User: The target is the Corynebacterium hydrogenase maturation factor HypA: MHEVALSEQVAAVARRAAGGRRVHSVRLRIGALRQVVPEPLAYAWEFTTAGTSLDGATLDVEWVPGRLRCPAGHESLMQGEFDVHCPRCGEVARIIGGEEFTVVDLSVSDSSGSPDSTGRPAPEEDA

The starting minibinder is: QYESEGSAELVLSDGTEFTATWRIRELRPEPGDDRPYTIPLELTLPGPPTDPAEAFALALEAFQ

Structure prediction before any mutation:
């Protein structure tokens, strides 16, 4: 639903963390229960990044399924949309996973075409 | 090599509180090596934020 706003903020995170380096991909971890739809997210990412320093960077999404734990302690993966019944005993289970929302990592290269983008001291921060 | 790990308690504009966590580890290649490499961030928002775009923006400010 907020795929464009999400894409804009992920892009801002990526640009900040990259510090002028070329970004090849951004990996995002999203739980199934966030109800983010993959194709709209992919389109939003292309829209957001086109013509910017992130142009051509891919968004790689790790989708995490919903996980359940029933009153008897059985853990299972959620089957289908919002089916919260334990497949072993039939009891209504609680959700214990599938709500992730994480920028996991970036793939970057130091050479954004020029070894000396000299106006960028931050990536060389006396680290 | 650059490492930063921590957490911050942040407040959205609607008053919602959340905790952002991060673990950043940067291993630079040798000078002249232009191959891609990975910067782990692990910038995580616990639970469902009411505005994920704002939550990411606040977390980004904090992880500096």
């Amino acid at each position: 639903m907020h795929e464009v706003a999400l894409s804009e903020q992920v892009a801002a995170v990526a640009r900040r963390a990259a510090g002028g380096r070329r970004v090849h991909s951004v990996r995002l971890r999203i739980g199934a229960l966030r109800q983010v739809v993959p194709e709209p997210l992919a389109y939003a990412w292309e829209f957001t990044t086109a013509g910017t320093s992130l142009d051509g960077a891919t968004l790689d999404v790790e989708w995490v399924p919903g996980r359940l734990r029933c009153p008897a302690g059985h853990e299972s993966l959620m089957q289908g949309e919002f089916d919260v019944h334990c497949p072993r005993c039939g009891e209504v289970a609680r959700i214990i996973g599938g709500e992730e929302f994480t920028v996991v990592d970036l793939s970057v290269s130091d050479s954004s075409g020029s070894p000396d983008s000299t106006g960028r001291p931050a990536p060389e921060e006396d680290a | 090599q650059y490492e930063s790990e921590g957490s911050a308690e942040l407040v959205l504009s609607d008053g919602t509180e959340f905790t952002a966590t991060w673990r950043i580890r940067e291993l630079r290649p040798e000078p002249g090596d232009d191959r891609p490499y990975t910067i782990p961030l692990e910038l995580t928002l616990p639970g469902p934020p009411t505005d994920p775009a704002e939550a990411f923006a606040l977390a980004l400010e904090a992880f500096q």

Where do they meet?

Advisor: The binder's stretch from Tyr37 to Leu45 makes backbone hydrogen bonds along the target strand spanning Phe101 to Val108. A binder helix lays Ala53, Phe56 and Leu60 against the target helix, from Ala5 to Arg16. All structures here are modeled, and every verdict on binding is computed from them rather than measured.

User: What does the binder candidate I39L/A53T do?

Advisor: Predicted affinity holds level. Leu39 keeps the backbone bond to target Leu106 and touches more neighbors, while Thr53 only grazes target Ala5, where alanine sat snugly. The starting design remains the parent sequence, the best so far and the base for further mutations.

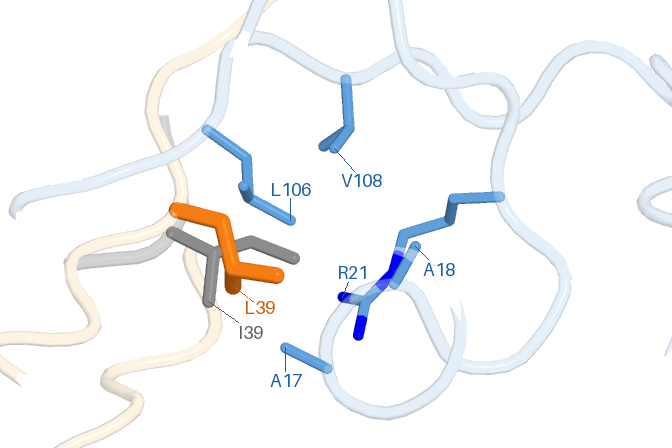
I39L near target Arg21, Leu106 and Val108, with the old side chain gray, the new one orange and target residues blue. Dashes in these pictures mark polar contacts in a single prediction; a bond that most other predictions lack is treated as absent in the text.

User: And L43P/G47R?

Advisor: It is predicted to diminish binding and is dropped. In the parent sequence, the backbones of Leu43 and Gly47 bond to target Val103 and Arg34, respectively. Proline lacks an amide hydrogen and could disrupt strand pairing, but this candidate cannot be placed reliably, so the cause is uncertain.

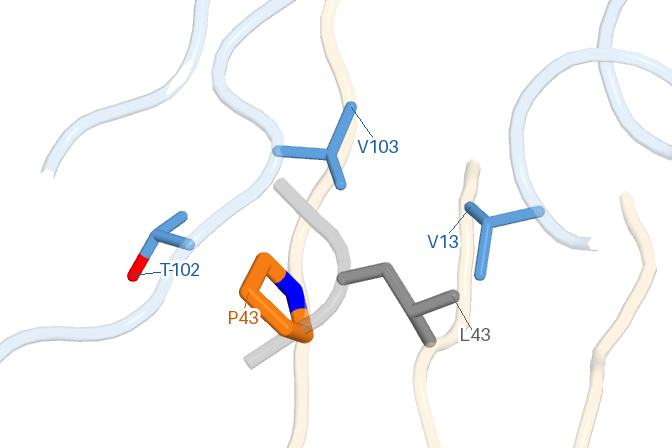
L43P beside target Val13 and Val103.

User: How does E26Y/E42A fare?

Advisor: It comes out behind in the prediction. The mutations remove the charges that form salt bridges with target Arg21 and Arg29. That may matter, though no dependable bound arrangement emerges to show what replaces them.

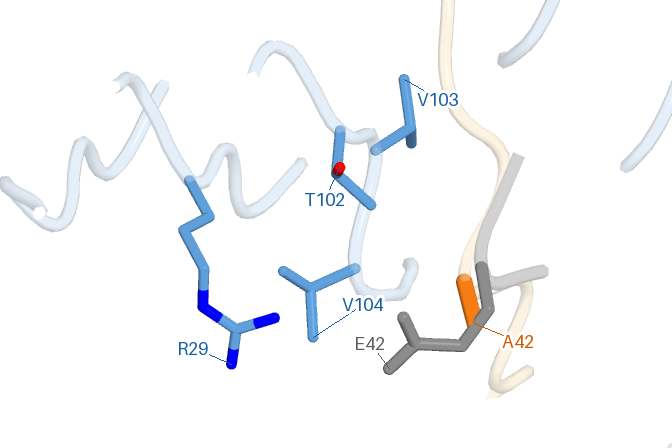
E42A with target Arg29, Val103 and Val104.

User: What about E42D/P49F?

Advisor: Predicted affinity rises sharply, and this becomes the parent sequence. The shorter Asp42 gives up the salt bridge to target Arg29 but keeps its backbone bonds to target Val103 and Val104. Phe49 rests against target Arg34, whereas proline had no lasting contact, and the binder's Leu60 gains a backbone bond to target Arg16. An aromatic ring suits arginine's flat charged group, a plausible benefit, but the two mutations share the credit.

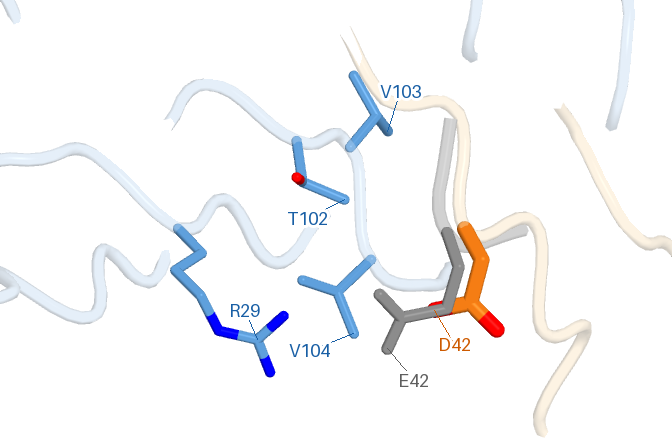
E42D near target Arg29, Val103 and Val104.

User: What happens with T38I/D42E?

Advisor: This is expected to be a weaker binder and is set aside. Ile38 adds target Ser107 to its contact with target Asp105, and Glu42 restores the bridge to target Arg29. These added contacts do not explain the decline.

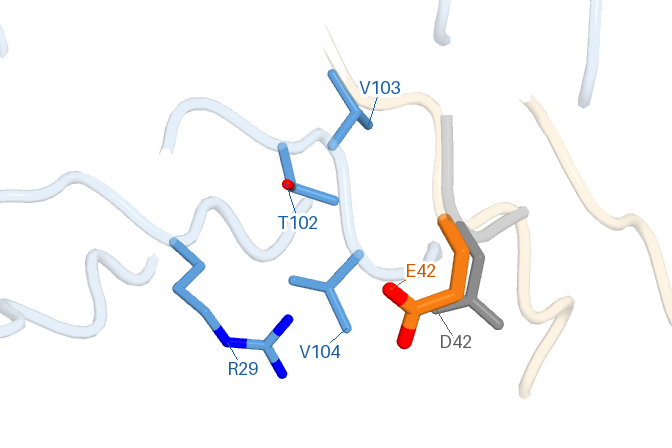
D42E alongside target Arg29 and Val103.

User: And L43F/L60M?

Advisor: Predicted affinity falls. Phe43 still meets target Val13, and Met60 still covers target Ala12, Val13 and Arg16. However, the binder's Ala53, Phe56 and Ala57 lose contact with target Ala5, Val103 and Gln9, respectively. Perhaps the bulkier or longer side chains nudge the binder helix out of place.

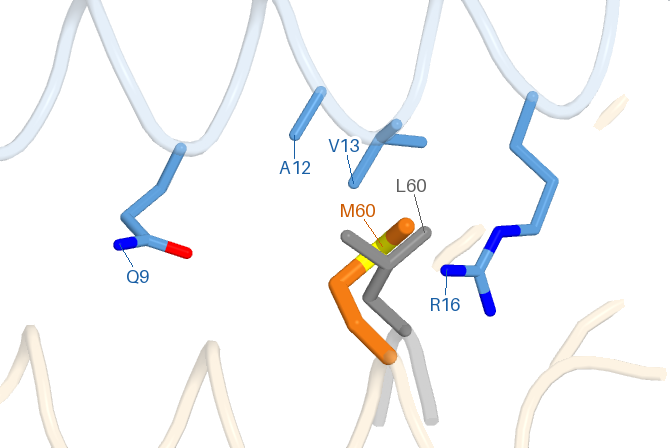
L60M facing target Ala12, Val13 and Arg16.

User: What does F49Y/F63W do?

Advisor: It gives a poorer predicted binder. Tyr49 only brushes target Arg34, which phenylalanine lay against. Trp63 reaches target Val13 but loses the backbone bond to target Arg16. Either loss could be responsible.

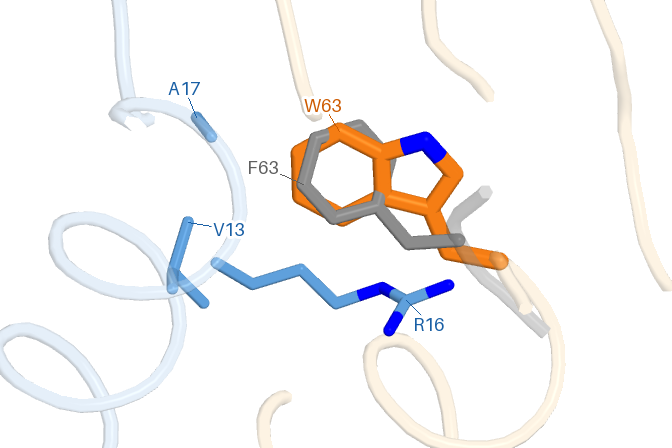
F63W near target Val13, Arg16 and Ala17.

User: How about Y2N/P46S?

Advisor: The pair is predicted to boost binding and joins the parent sequence. Neither position holds a stable target contact, before or after. Elsewhere, the binder's Leu43 and Phe56 gain packing against target Val103 and Val10, and its Phe49 gains a backbone bond to target Arg34, while its Leu60 loses one to target Arg16. The effect seems indirect, possibly because replacing proline lets the strand settle differently.

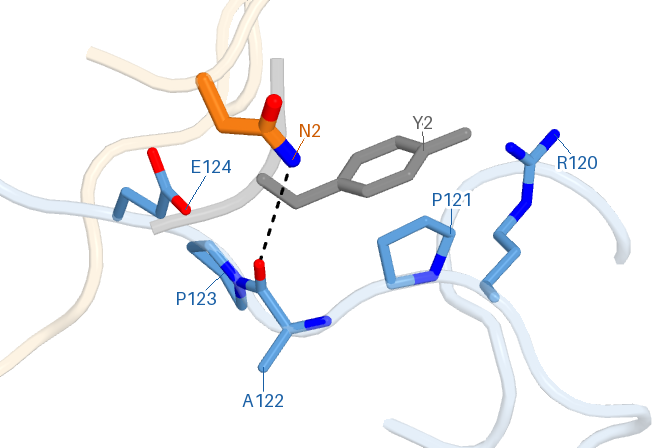
Y2N with target Arg120 through Glu124.

User: And R35M/F63V?

Advisor: Predicted binding is essentially unchanged, so the parent sequence stays. Met35 skims target Val108 and Ser109, as arginine did. Val63 trades phenylalanine's contact with target Val13 for a backbone bond to target Arg16, and the binder's Leu43 loses its packing against target Val103.

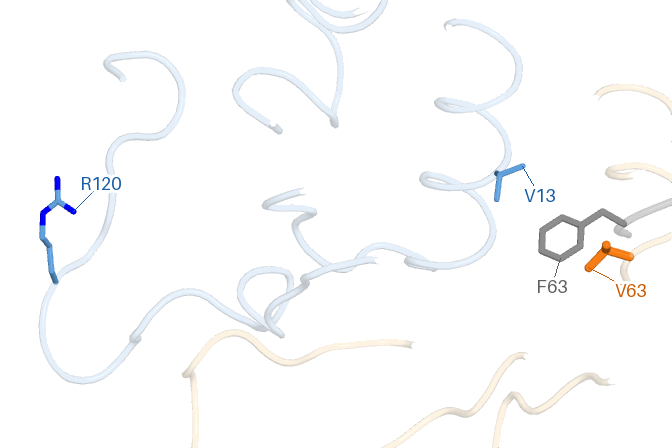
F63V with target Val13 and Arg120.

User: What comes of P40D/F49P?

Advisor: The candidate comes out behind in the prediction. Asp40 puts a negative charge near target Asp105, which proline merely grazed. Pro49 loses both the close packing and the backbone bond with target Arg34. Repulsion and a looser loop are both plausible causes.

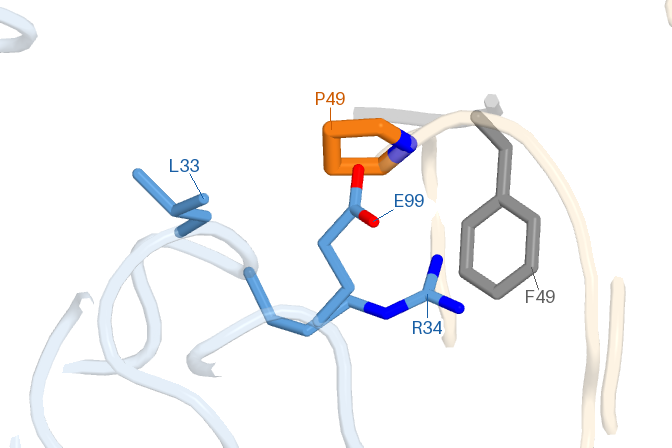
F49P beside target Leu33, Arg34 and Glu99.

User: What about L27Y/D42E?

Advisor: It roughly ties in the prediction and is not kept. Position 27 has no persistent target contact either way. Glu42 keeps the backbone pairing, this time without bridging to target Arg29, and the binder's Pro29 and Tyr37 gain contact with target Asp110. This suggests that aspartate is not essential at 42.

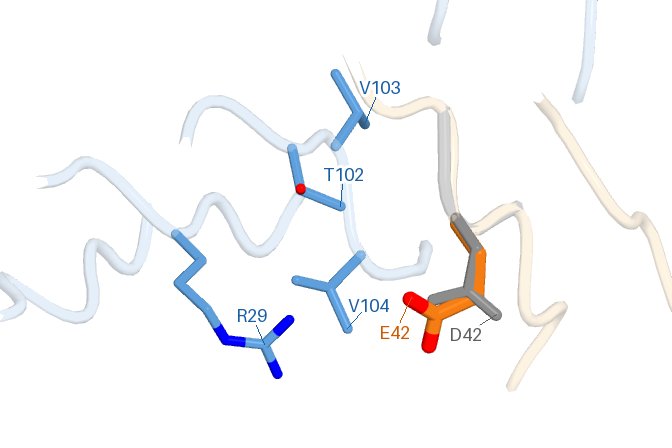
D42E near target Arg29, Thr102 and Val104.

User: How does T38D/I39S do?

Advisor: It is predicted to diminish binding. Asp38 replaces threonine's packing against target Asp105 with a nearby like charge, echoing Asp40 earlier. Ser39 keeps its backbone bond and adds a hydrogen bond to target Arg21, but the binder's Leu41 shifts from target Leu106 to Val103. Repulsion, lost hydrophobic bulk or both may be the cost.

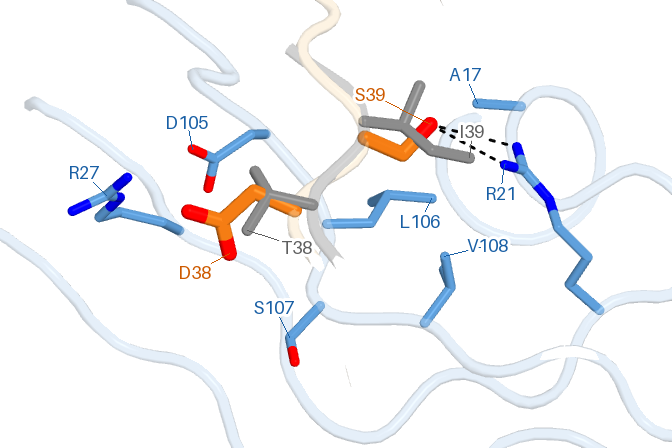
T38D/I39S among target Arg21, Asp105, Leu106 and Val108.

User: And Y37N/A53G?

Advisor: A weaker binder is expected. Asn37 keeps the backbone bond to target Val108 but loses tyrosine's packing there and its hydrogen bonds to target Arg21 and Asp110. Gly53 gives up alanine's contact with target Leu6. Both replacements are probably too small to reach, and glycine also tends to destabilize helices.

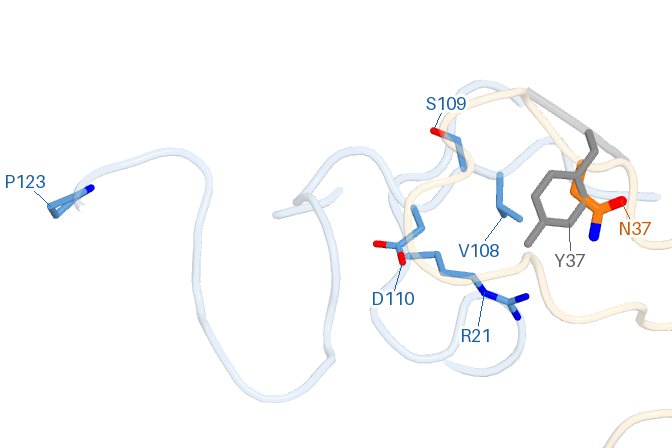
Y37N near target Arg21, Val108 and Asp110.

User: What does T38S/A57S do?

Advisor: Predicted affinity stays about level, and neither mutation is kept. Ser38 touches target Asp105 more lightly than threonine, Ser57 meets target Gln9 as alanine did, and the binder's Leu60 regains its backbone bond to target Arg16. Small neutral side chains appear tolerated here.

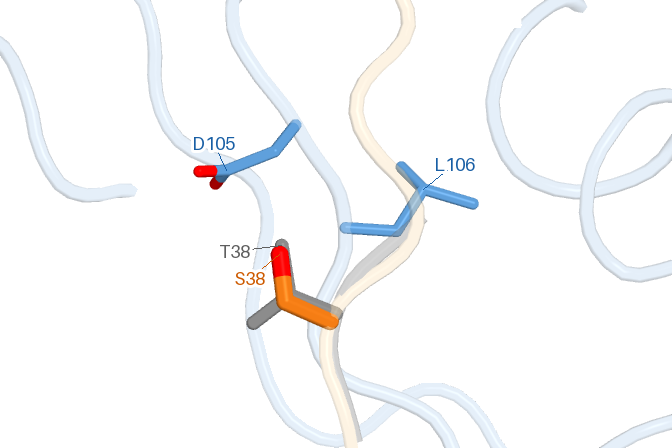
T38S beside target Asp105 and Leu106.

User: How about N2R/L60H?

Advisor: It is a comparable predicted binder, leaving the parent sequence in place. Position 2 still lacks a regular partner. His60 covers target Ala12 and Val13 as leucine does, and adds packing and a backbone bond with target Arg16, without evident benefit.

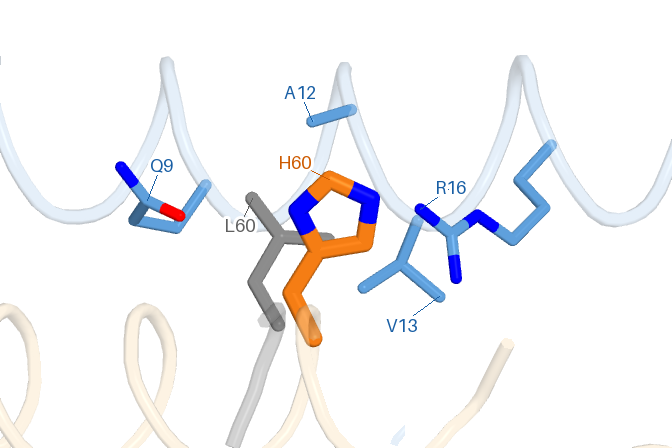
L60H facing target Ala12, Val13 and Arg16.

User: And E26D/F63M?

Advisor: It comes out ahead in the prediction and becomes the parent sequence. Asp26 preserves the salt bridge to target Arg21. Met63 exchanges contact with target Val13 for a backbone bond to target Arg16, which the binder's Leu60 also bonds to again. This may secure the helix's end, but similar bonds appear in candidates that only tie, so the explanation is incomplete.

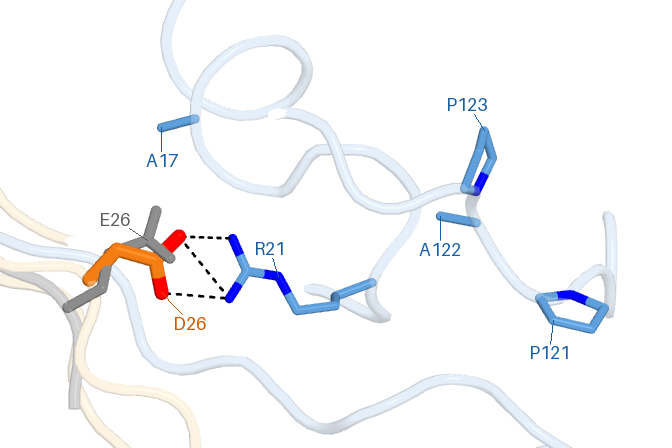
E26D near target Ala17 and Arg21.

User: Which design is best overall, and what does this target want?

Advisor: The best carries Y2N/E26D/E42D/P46S/P49F/F63M and is expected to be a far stronger binder than the starting design: QNESEGSAELVLSDGTEFTATWRIRDLRPEPGDDRPYTIPLDLTLSGPFTDPAEAFALALEAMQ

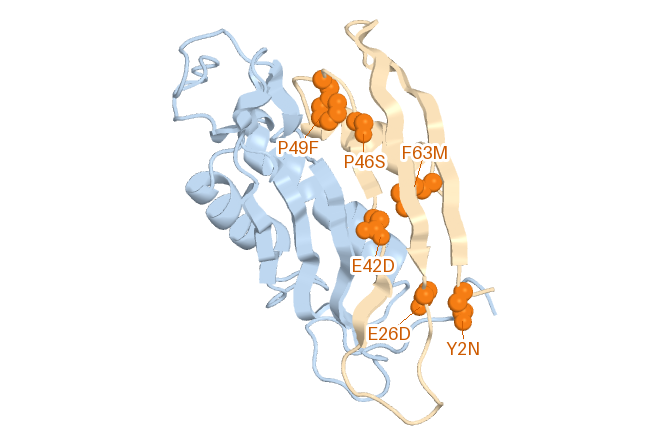
The whole final complex, with the target pale blue, the binder pale orange and side chains that differ from the start as orange spheres.

The predictions favor a binder that pairs its backbone with the target strand through positions 37, 39, 41, 42, 43 and 45, and covers the adjoining hydrophobic surface with Leu41, Leu43, Leu45, Phe56 and Leu60. Around that core, they favor an acid at 26 for target Arg21, tyrosine at 37 for target Arg21 and Val108, and phenylalanine at 49 for target Arg34. A small neutral residue suits 38, either acid can serve at 42, and the best design's backbone at 60 and 63 engages target Arg16.

They disfavor candidates with acids at 38 or 40 near target Asp105, proline or extra bulk at 43, tyrosine or proline at 49, or shrunken side chains at 37 and 53. Because every candidate pairs two mutations, each single-position preference remains an inference.